Substitutions in an antibody Fv against a bacterial phosphatase

The target is a phosphotyrosine protein phosphatase from Flavobacteriia.

Target sequence: MMSYNYLFICSANKDRSKTAEDYFSTQYPNLNFESAGTNKVICDQLGTNYITLKKIENAYKIFVMENKHRDAIQKTFGYQHYNKIIVLNIKDVYQYGSKDLIDVLEKNVQIDY

Starting Fv, numbered sequentially along each chain: VH: QVQLQESGPGLVAPSQSLSITCTVSGFSVSDYTVNWVRQPPGKGLEWLGMIRRNGNTNYNSALKSRLSISKDNSKSQVFLKMNSLHTDDTARYYCARGISISIEYWGQGTTLTVSS VL: DIVLTQSPASLSASVGETVTITCRASGNVGNNLAWYQQKQGKSPQLLVYYVKNLDDGVPSRFSGSGSGTQYSLKINSLQPDDFGSYYCQHSLRFLMTFGGGTKLEIK

Predicted starting complex, target first:
Amino acid sequence: MMSYNYLFICSANKDRSKTAEDYFSTQYPNLNFESAGTNKVICDQLGTNYITLKKIENAYKIFVMENKHRDAIQKTFGYQHYNKIIVLNIKDVYQYGSKDLIDVLEKNVQIDY
Amino acid sequence: QVQLQESGPGLVAPSQSLSITCTVSGFSVSDYTVNWVRQPPGKGLEWLGMIRRNGNTNYNSALKSRLSISKDNSKSQVFLKMNSLHTDDTARYYCARGISISIEYWGQGTTLTVSS
Amino acid sequence: DIVLTQSPASLSASVGETVTITCRASGNVGNNLAWYQQKQGKSPQLLVYYVKNLDDGVPSRFSGSGSGTQYSLKINSLQPDDFGSYYCQHSLRFLMTFGGGTKLEIK
């Protein structure tokens, strides 16, 4: 039985995408969740995960917070992953683990198989 | 302004069923999780279950066989049903709005006494 | 299912003291731990969620900490309004459990 891999993407992998990974991992422990950022400089400074081709290819679905994150994936890895990228439209106004962020993640992220 | 108000029968005999209605205002039950929590006299809080915004329910595993939670979005109401009541089910019953990790807004609660 | 064990079960303290209440989980709950205050005769109120985030309007003298299976609520400089019962709570797989509670009484 294979578990589906879900990938959450923002710029820095500090607040939005990291909260999504941690929150969904606790509520759906039989599924696999990962997160990464599109800005290598910031991810290196913070010690967070920068996006890799392997993470992109292994993902069943890729949830990006904003259009610019989708654009960054397509610029770096091409357009072949278009059909599994979903733009959530979650703005960079939340801190890690805030209840408002968890609320919008739950409202906008559909976990299906 | 978010408000939740519980309404129930007050006194019920053992082996009968409980029905409590939670009427809400200031939010839509299609947008938030509603929880049921009880507190026996002088004791701690016990989570009973939730109904999530999509209508899916989750229940306390020890009580699951006796519980049913449902809602009517058009009436702004959430319902708790509990079958096969025991005197140990005597408690104050709260409905409470939250997100899936925490419970922000609580009703005043309604007291249920199970007594022959 | 995860069991939450709170200690102490009761505690007496004076206004101005600093107290710490603990919550031990029988398994890893990560960041999904919240704290509630219940004053006598009142409904519970959320204080802290996601281990350390204060809910709106909660004074900064309250702080939460912990990870894995060990969590604490600290109340600096107790005020008369702080006396009551405190409960920890976790959420995992959309299931919630409360700790047994800690009663904080005025000395």

All structures and binding effects described here are computed predictions, not experimental measurements.

The first mutant combines VH Tyr32 to Arg in CDR-H1 with VH Arg53 to Trp in CDR-H2, and is predicted to grip the target more tightly. Tyr32 only grazes target Asp103 and Lys107, whereas Arg32 forms a salt bridge with Asp103, albeit near the like charge of Lys107. Arg53 lies against target Glu106 and Lys107, and Trp53 against Lys107 alone. In addition, VH Arg52 gains a salt bridge to Glu106, and the VH Asp31 backbone a hydrogen bond to Lys107. Better charge pairing may explain the gain, though neither substitution can be credited alone. This mutant becomes the parent.

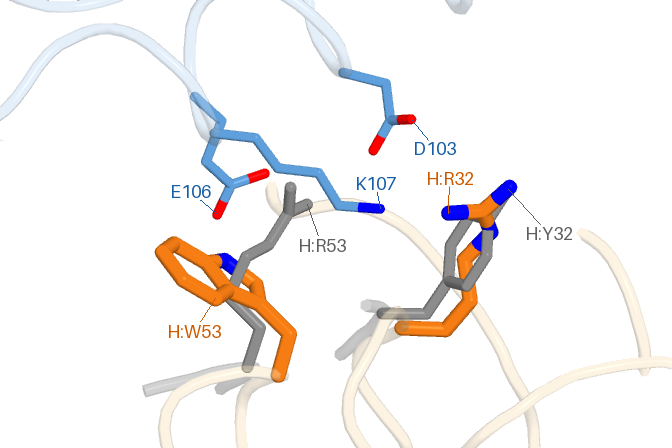
VH Tyr32 to Arg and VH Arg53 to Trp beside target Asp103, Glu106 and Lys107, with old side chains gray, new ones orange and target residues blue. In every panel, a dashed line is a polar contact in that particular model; a bond that most other predictions lack is treated as absent in the text.

With VL Phe94 to Leu in CDR-L3, the Fv is expected to bind less readily. Phe94 rests against target Gln27 and Tyr28, and its backbone hydrogen-bonds to Gln27. Leu94 merely brushes Gln27 and target Glu106, and packing elsewhere on target Thr26, Tyr96 and Ile102 is lost. Hydrophobicity alone apparently cannot replace the flat ring, and the parent stays.

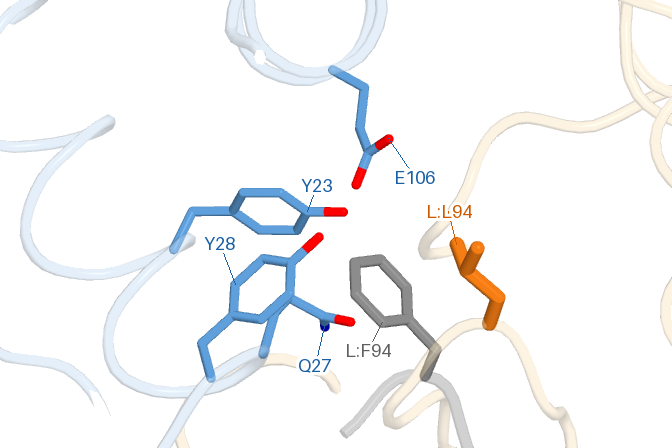
VL Phe94 to Leu near target Gln27, Tyr28 and Glu106.

For VL Arg93 to Leu, also in CDR-L3, predicted affinity falls relative to the parent. Arg93 touches target Pro29 and hydrogen-bonds through its backbone to target Gln27. Leu93 keeps both interactions, adding a backbone bond to Gln27 and packing against Gln27 and target Tyr28, while VL Leu92 shifts from target Thr26 to Pro29. These contacts do not explain the decline. Arg93 is kept.

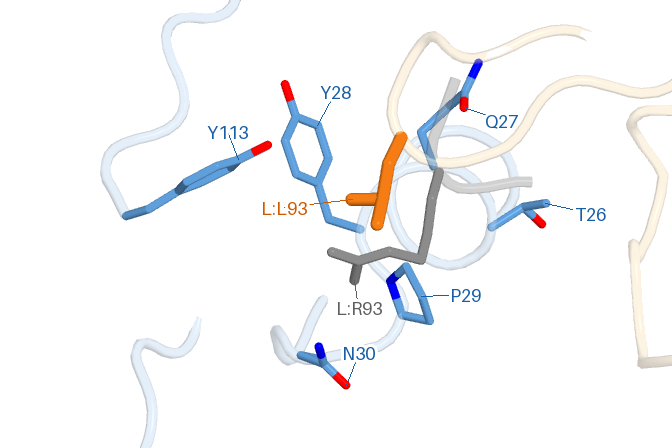
VL Arg93 to Leu near target Thr26, Gln27, Tyr28 and Pro29.

The VL Phe94 to His mutant binds worse in the model. Histidine hydrogen-bonds to target Glu106 but gives up the contacts of Phe94 with target Gln27 and Tyr28. A smaller, polar ring seems a poor substitute even when it finds a partner, so the parent is unchanged.

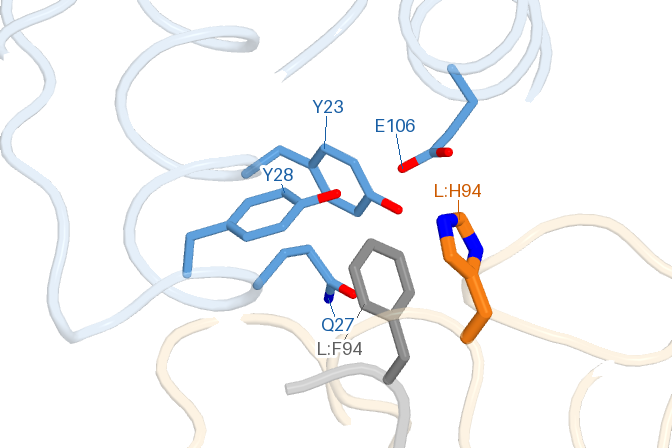
VL Phe94 to His near target Gln27, Tyr28 and Glu106.

Consider VH Arg32 to Asp together with VL Phe94 to Glu. The pair is predicted to hurt binding. Asp32 reverses the charge pattern, pairing with target Lys107 while facing the like charge of target Asp103, and Glu94 makes no lasting contact. VH Glu104 gains a salt bridge to target Lys99, but VH Arg52 loses its own to target Glu106. Removing the phenyl ring is again a plausible cause, although the charge reversal may contribute. Neither substitution is kept.

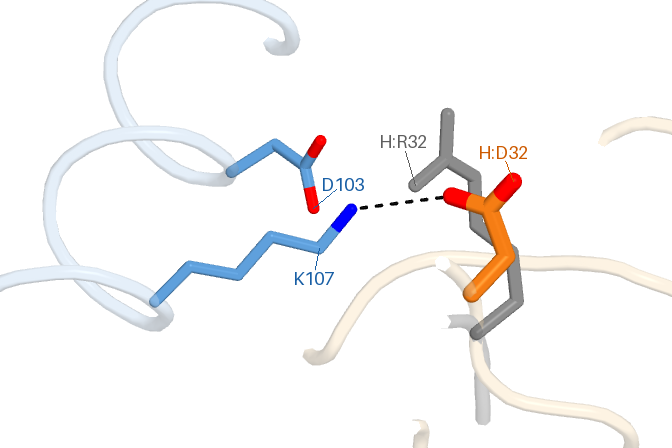
VH Arg32 to Asp near target Asp103 and Lys107.

Upon substitution of VH Ser100 to Asn and VH Glu104 to Leu, both in CDR-H3, the complex is predicted to form far less readily. In the parent, Ser100 touches and hydrogen-bonds to target Tyr23, while Glu104 lies against target Lys99. The mutant cannot be placed reliably on the target, so no new contacts are available to explain the loss. The parent stands.

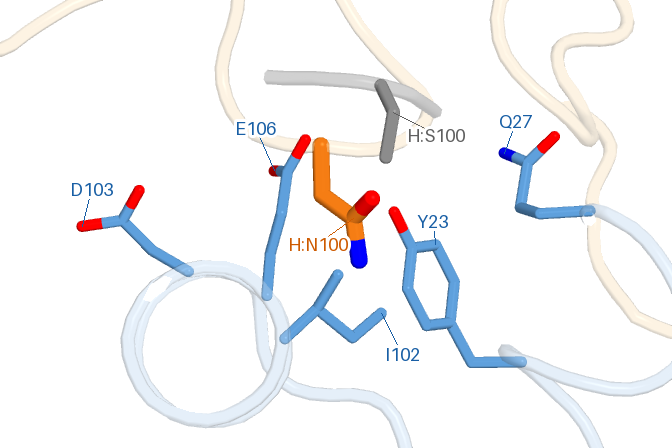
VH Ser100 to Asn, laid onto the parent's pose, near target Tyr23, Gln27 and Glu106.

Put simply, VH Ile99 to His with VL Tyr49 to Glu makes the modelled Fv hold the target far less tightly. Ile99, in CDR-H3, nestles against target Lys99, Ile102 and Asp103, and the framework residue Tyr49 covers target Ser98 and Lys99. No dependable arrangement emerges for the mutant, which is discarded. More polar side chains may spoil this packing, but the two effects cannot be separated.

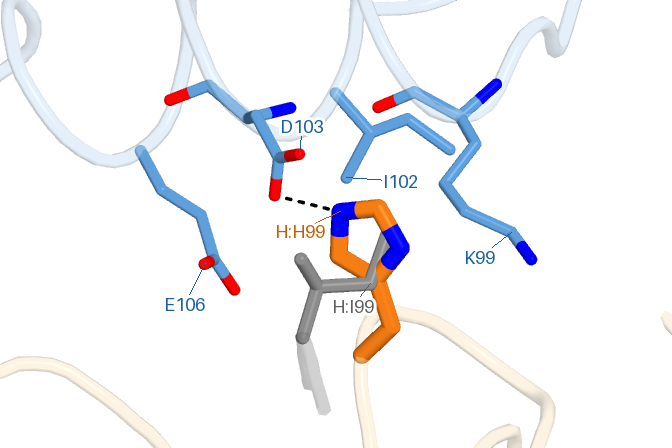
VH Ile99 to His near target Lys99, Ile102 and Asp103.

With VH Trp53 to Asp, the Fv is expected to bind less readily. The broad indole lies against target Lys107, which the short aspartate scarcely reaches, and the salt bridge from VH Arg52 to target Glu106 disappears. Covering the lysine appears more useful here than offering it an opposite charge. Trp53 remains.

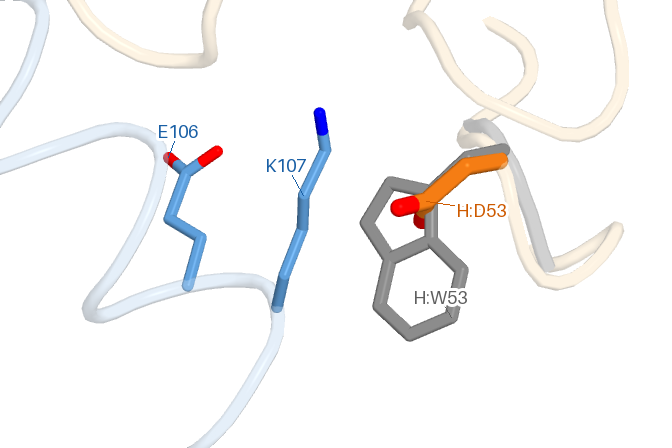
VH Trp53 to Asp near target Glu106 and Lys107.

For VH Ser100 to Arg combined with VL Asn53 to Met in CDR-L2, predicted affinity falls steeply. The parent's Ser100 hydrogen-bonds to target Tyr23, and its Asn53 to the backbone of target Gly97. Arginine may be too bulky, and methionine lacks the bonding amide, but the mutant's position is too uncertain to confirm either idea. The parent is retained.

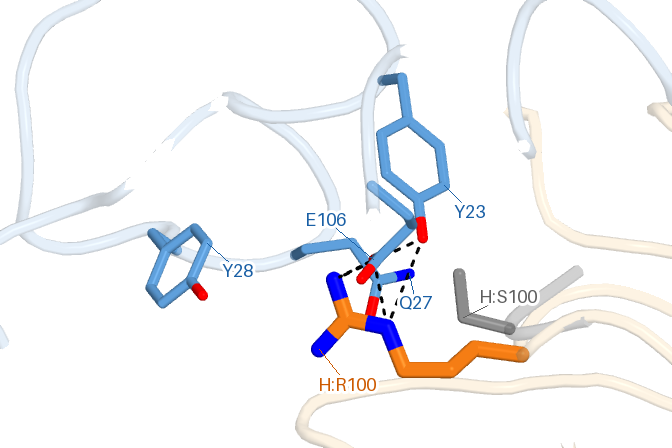
VH Ser100 to Arg near target Tyr23, Gln27, Tyr28 and Glu106.

The VL Tyr49 to Pro mutant is computed to bind far worse, and has no well-defined binding mode. Proline removes the ring that lies over target Ser98 and Lys99, and it may also distort the framework leading into CDR-L2. Tyr49 is kept.

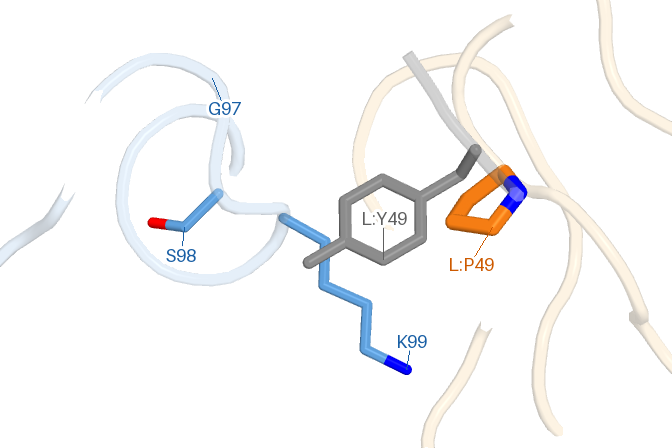
VL Tyr49 to Pro near target Gly97, Ser98 and Lys99.

Now take VL Leu92 to Val in CDR-L3. It is predicted to help binding. Leu92 packs against target Thr26, whereas Val92 only skims Thr26 and target Gln27, so the contacts do not account for the gain. The smaller, beta-branched side chain may suit the loop's shape. Val92 is carried into the new parent.

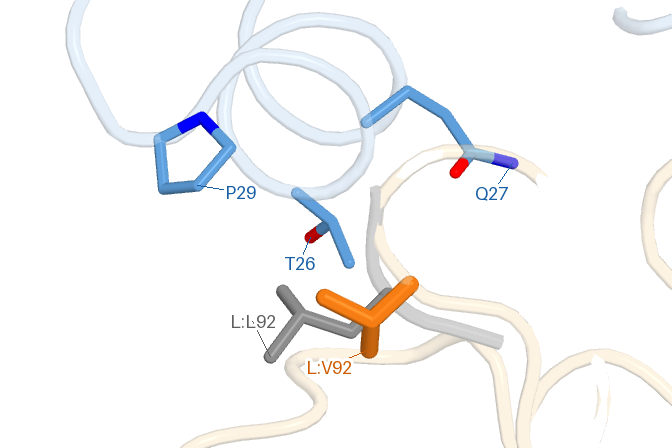
VL Leu92 to Val near target Thr26, Gln27 and Pro29.

Upon substitution of VL Arg93 to Thr, the modelled complex forms more readily. Thr93 preserves the contact with target Pro29 and the backbone bond to target Gln27, and restores a backbone-to-backbone hydrogen bond with target Thr26 seen in the starting Fv. VL Ser91 now bonds to Gln27 through its backbone instead of its side chain. Since leucine did not help in the earlier parent, the benefit probably reflects how threonine sets the backbone rather than simple removal of charge. This mutant becomes the parent.

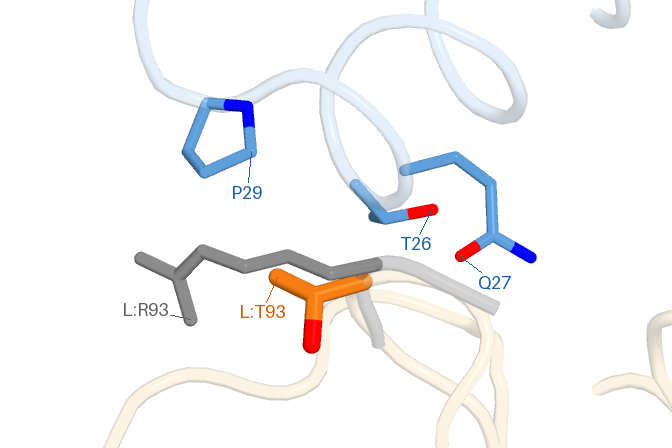
VL Arg93 to Thr near target Thr26, Gln27 and Pro29.

In short, VL Ser91 to Gly in CDR-L3 is predicted to loosen the Fv's hold greatly. Ser91 makes a backbone bond to target Gln27, while the mutant yields no trustworthy complex. Glycine could in principle make the same bond, so added loop flexibility is a possible cause. Ser91 stays.

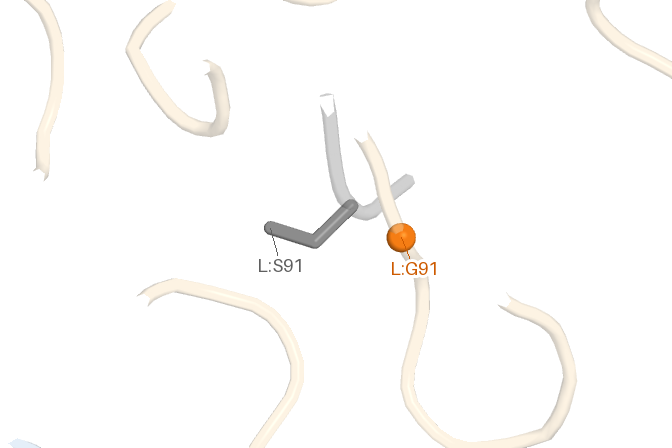
VL Ser91 to Gly, with no target residue close enough to draw.

With VH Asp31 to Glu in CDR-H1, the Fv is expected to bind about as before. Both residues hydrogen-bond to target Lys107 through the backbone, which presumably makes the extra side-chain length unimportant. The parent keeps Asp31.

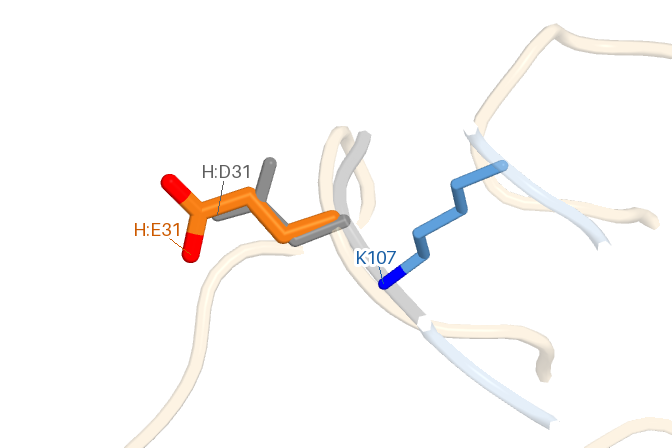
VH Asp31 to Glu near target Lys107.

For VH Ile101 to Met in CDR-H3 together with VL Phe94 to Ser, computed affinity drops sharply. Ile101 contacts target Tyr23 and Ile102, but Met101 retains only Ile102. Ser94 hydrogen-bonds to target Gln27 without reproducing the ring's packing against Gln27 and target Tyr28. Losing contact with both tyrosines may explain the size of the drop. Neither substitution is adopted.

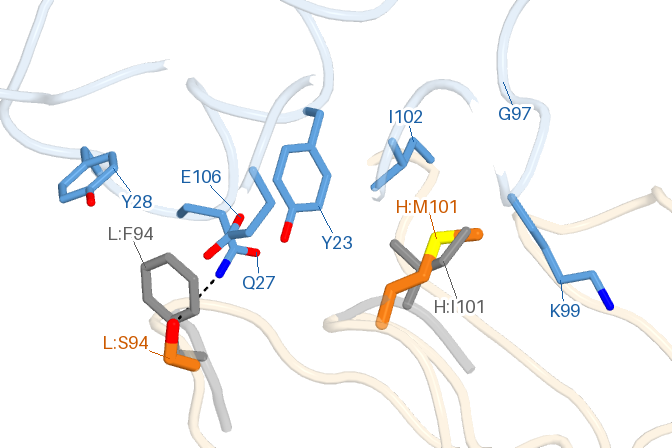
VH Ile101 to Met and VL Phe94 to Ser near target Tyr23, Gln27, Tyr28 and Ile102.

The VH Ser100 to Val mutant is predicted to bind about as well as the parent. In this parent Ser100 hydrogen-bonds to both target Tyr23 and Glu106, whereas valine simply packs against them. Nonpolar contact apparently offsets the lost bonds. Ser100 is retained.

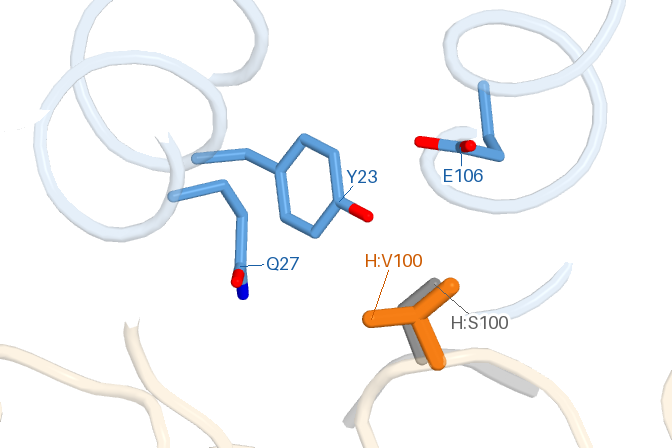
VH Ser100 to Val near target Tyr23, Gln27 and Glu106.

Consider VL Asp55 to Glu in CDR-L2 with VL Ser91 to Gly. Together they are predicted to hurt binding severely. Glu55 keeps the salt bridge to target Lys99, and Gly91 the backbone bond to target Gln27. Other contacts with Gln27 appear, but VL Phe94 loses its bond to that residue, VL Thr93 leaves target Pro29, and VH Asp31 loses its bond to target Lys107. Glycine is the likelier cause, given its effect alone. The parent is unchanged.

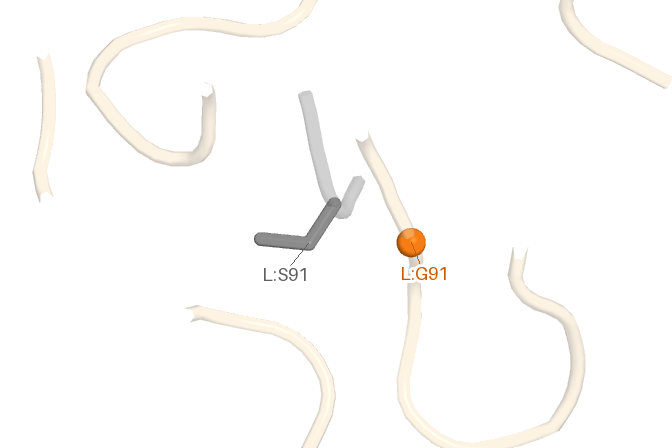
VL Ser91 to Gly, with no target residue near enough to appear.

The best design carries VH Tyr32 to Arg, VH Arg53 to Trp, VL Leu92 to Val and VL Arg93 to Thr. It is predicted to bind far better than the starting Fv, and its interface is modelled with confidence.

Final sequence: VH: QVQLQESGPGLVAPSQSLSITCTVSGFSVSDRTVNWVRQPPGKGLEWLGMIRWNGNTNYNSALKSRLSISKDNSKSQVFLKMNSLHTDDTARYYCARGISISIEYWGQGTTLTVSS VL: DIVLTQSPASLSASVGETVTITCRASGNVGNNLAWYQQKQGKSPQLLVYYVKNLDDGVPSRFSGSGSGTQYSLKINSLQPDDFGSYYCQHSVTFLMTFGGGTKLEIK

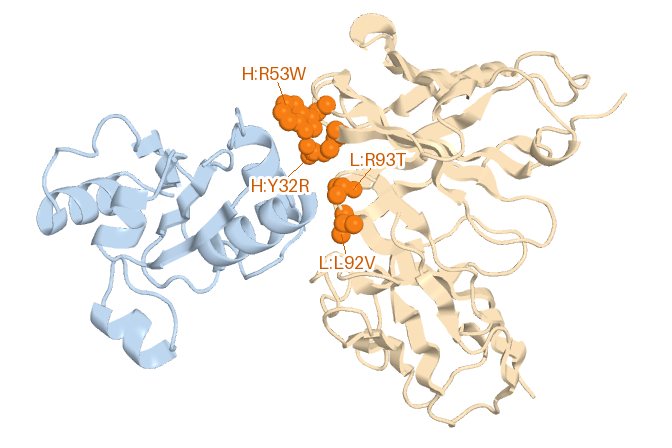
The final complex, with the target pale blue, the Fv pale orange and the side chains that differ from the start as orange spheres.

Against target Thr26 to Pro29, the predictions favor a CDR-L3 that hydrogen-bonds through its backbone, with serine at VL 91, compact beta-branched residues at VL 92 and 93, and phenylalanine at VL 94. Around target Tyr23 and Tyr96 to Asp103, they favor retaining the packing of VH Ile99, VH Ile101 and VL Tyr49, with a small serine or valine at VH 100, although the isoleucines were changed only in double mutants. VL Tyr50 adds packing, VL Asn31, Asn32 and Asn53 supply hydrogen bonds, and VL Asp55 pairs with target Lys99.

At target Glu106 and Lys107, the favored arrangement is a salt bridge from VH Arg52 and a broad aromatic at VH 53. The role of VH Arg32 is less certain, since its salt bridge is absent from the final model. The predictions argue against glycine at VL 91, leucine at VL 93, proline at VL 49, aspartate at VH 53 and every tested replacement of VL Phe94.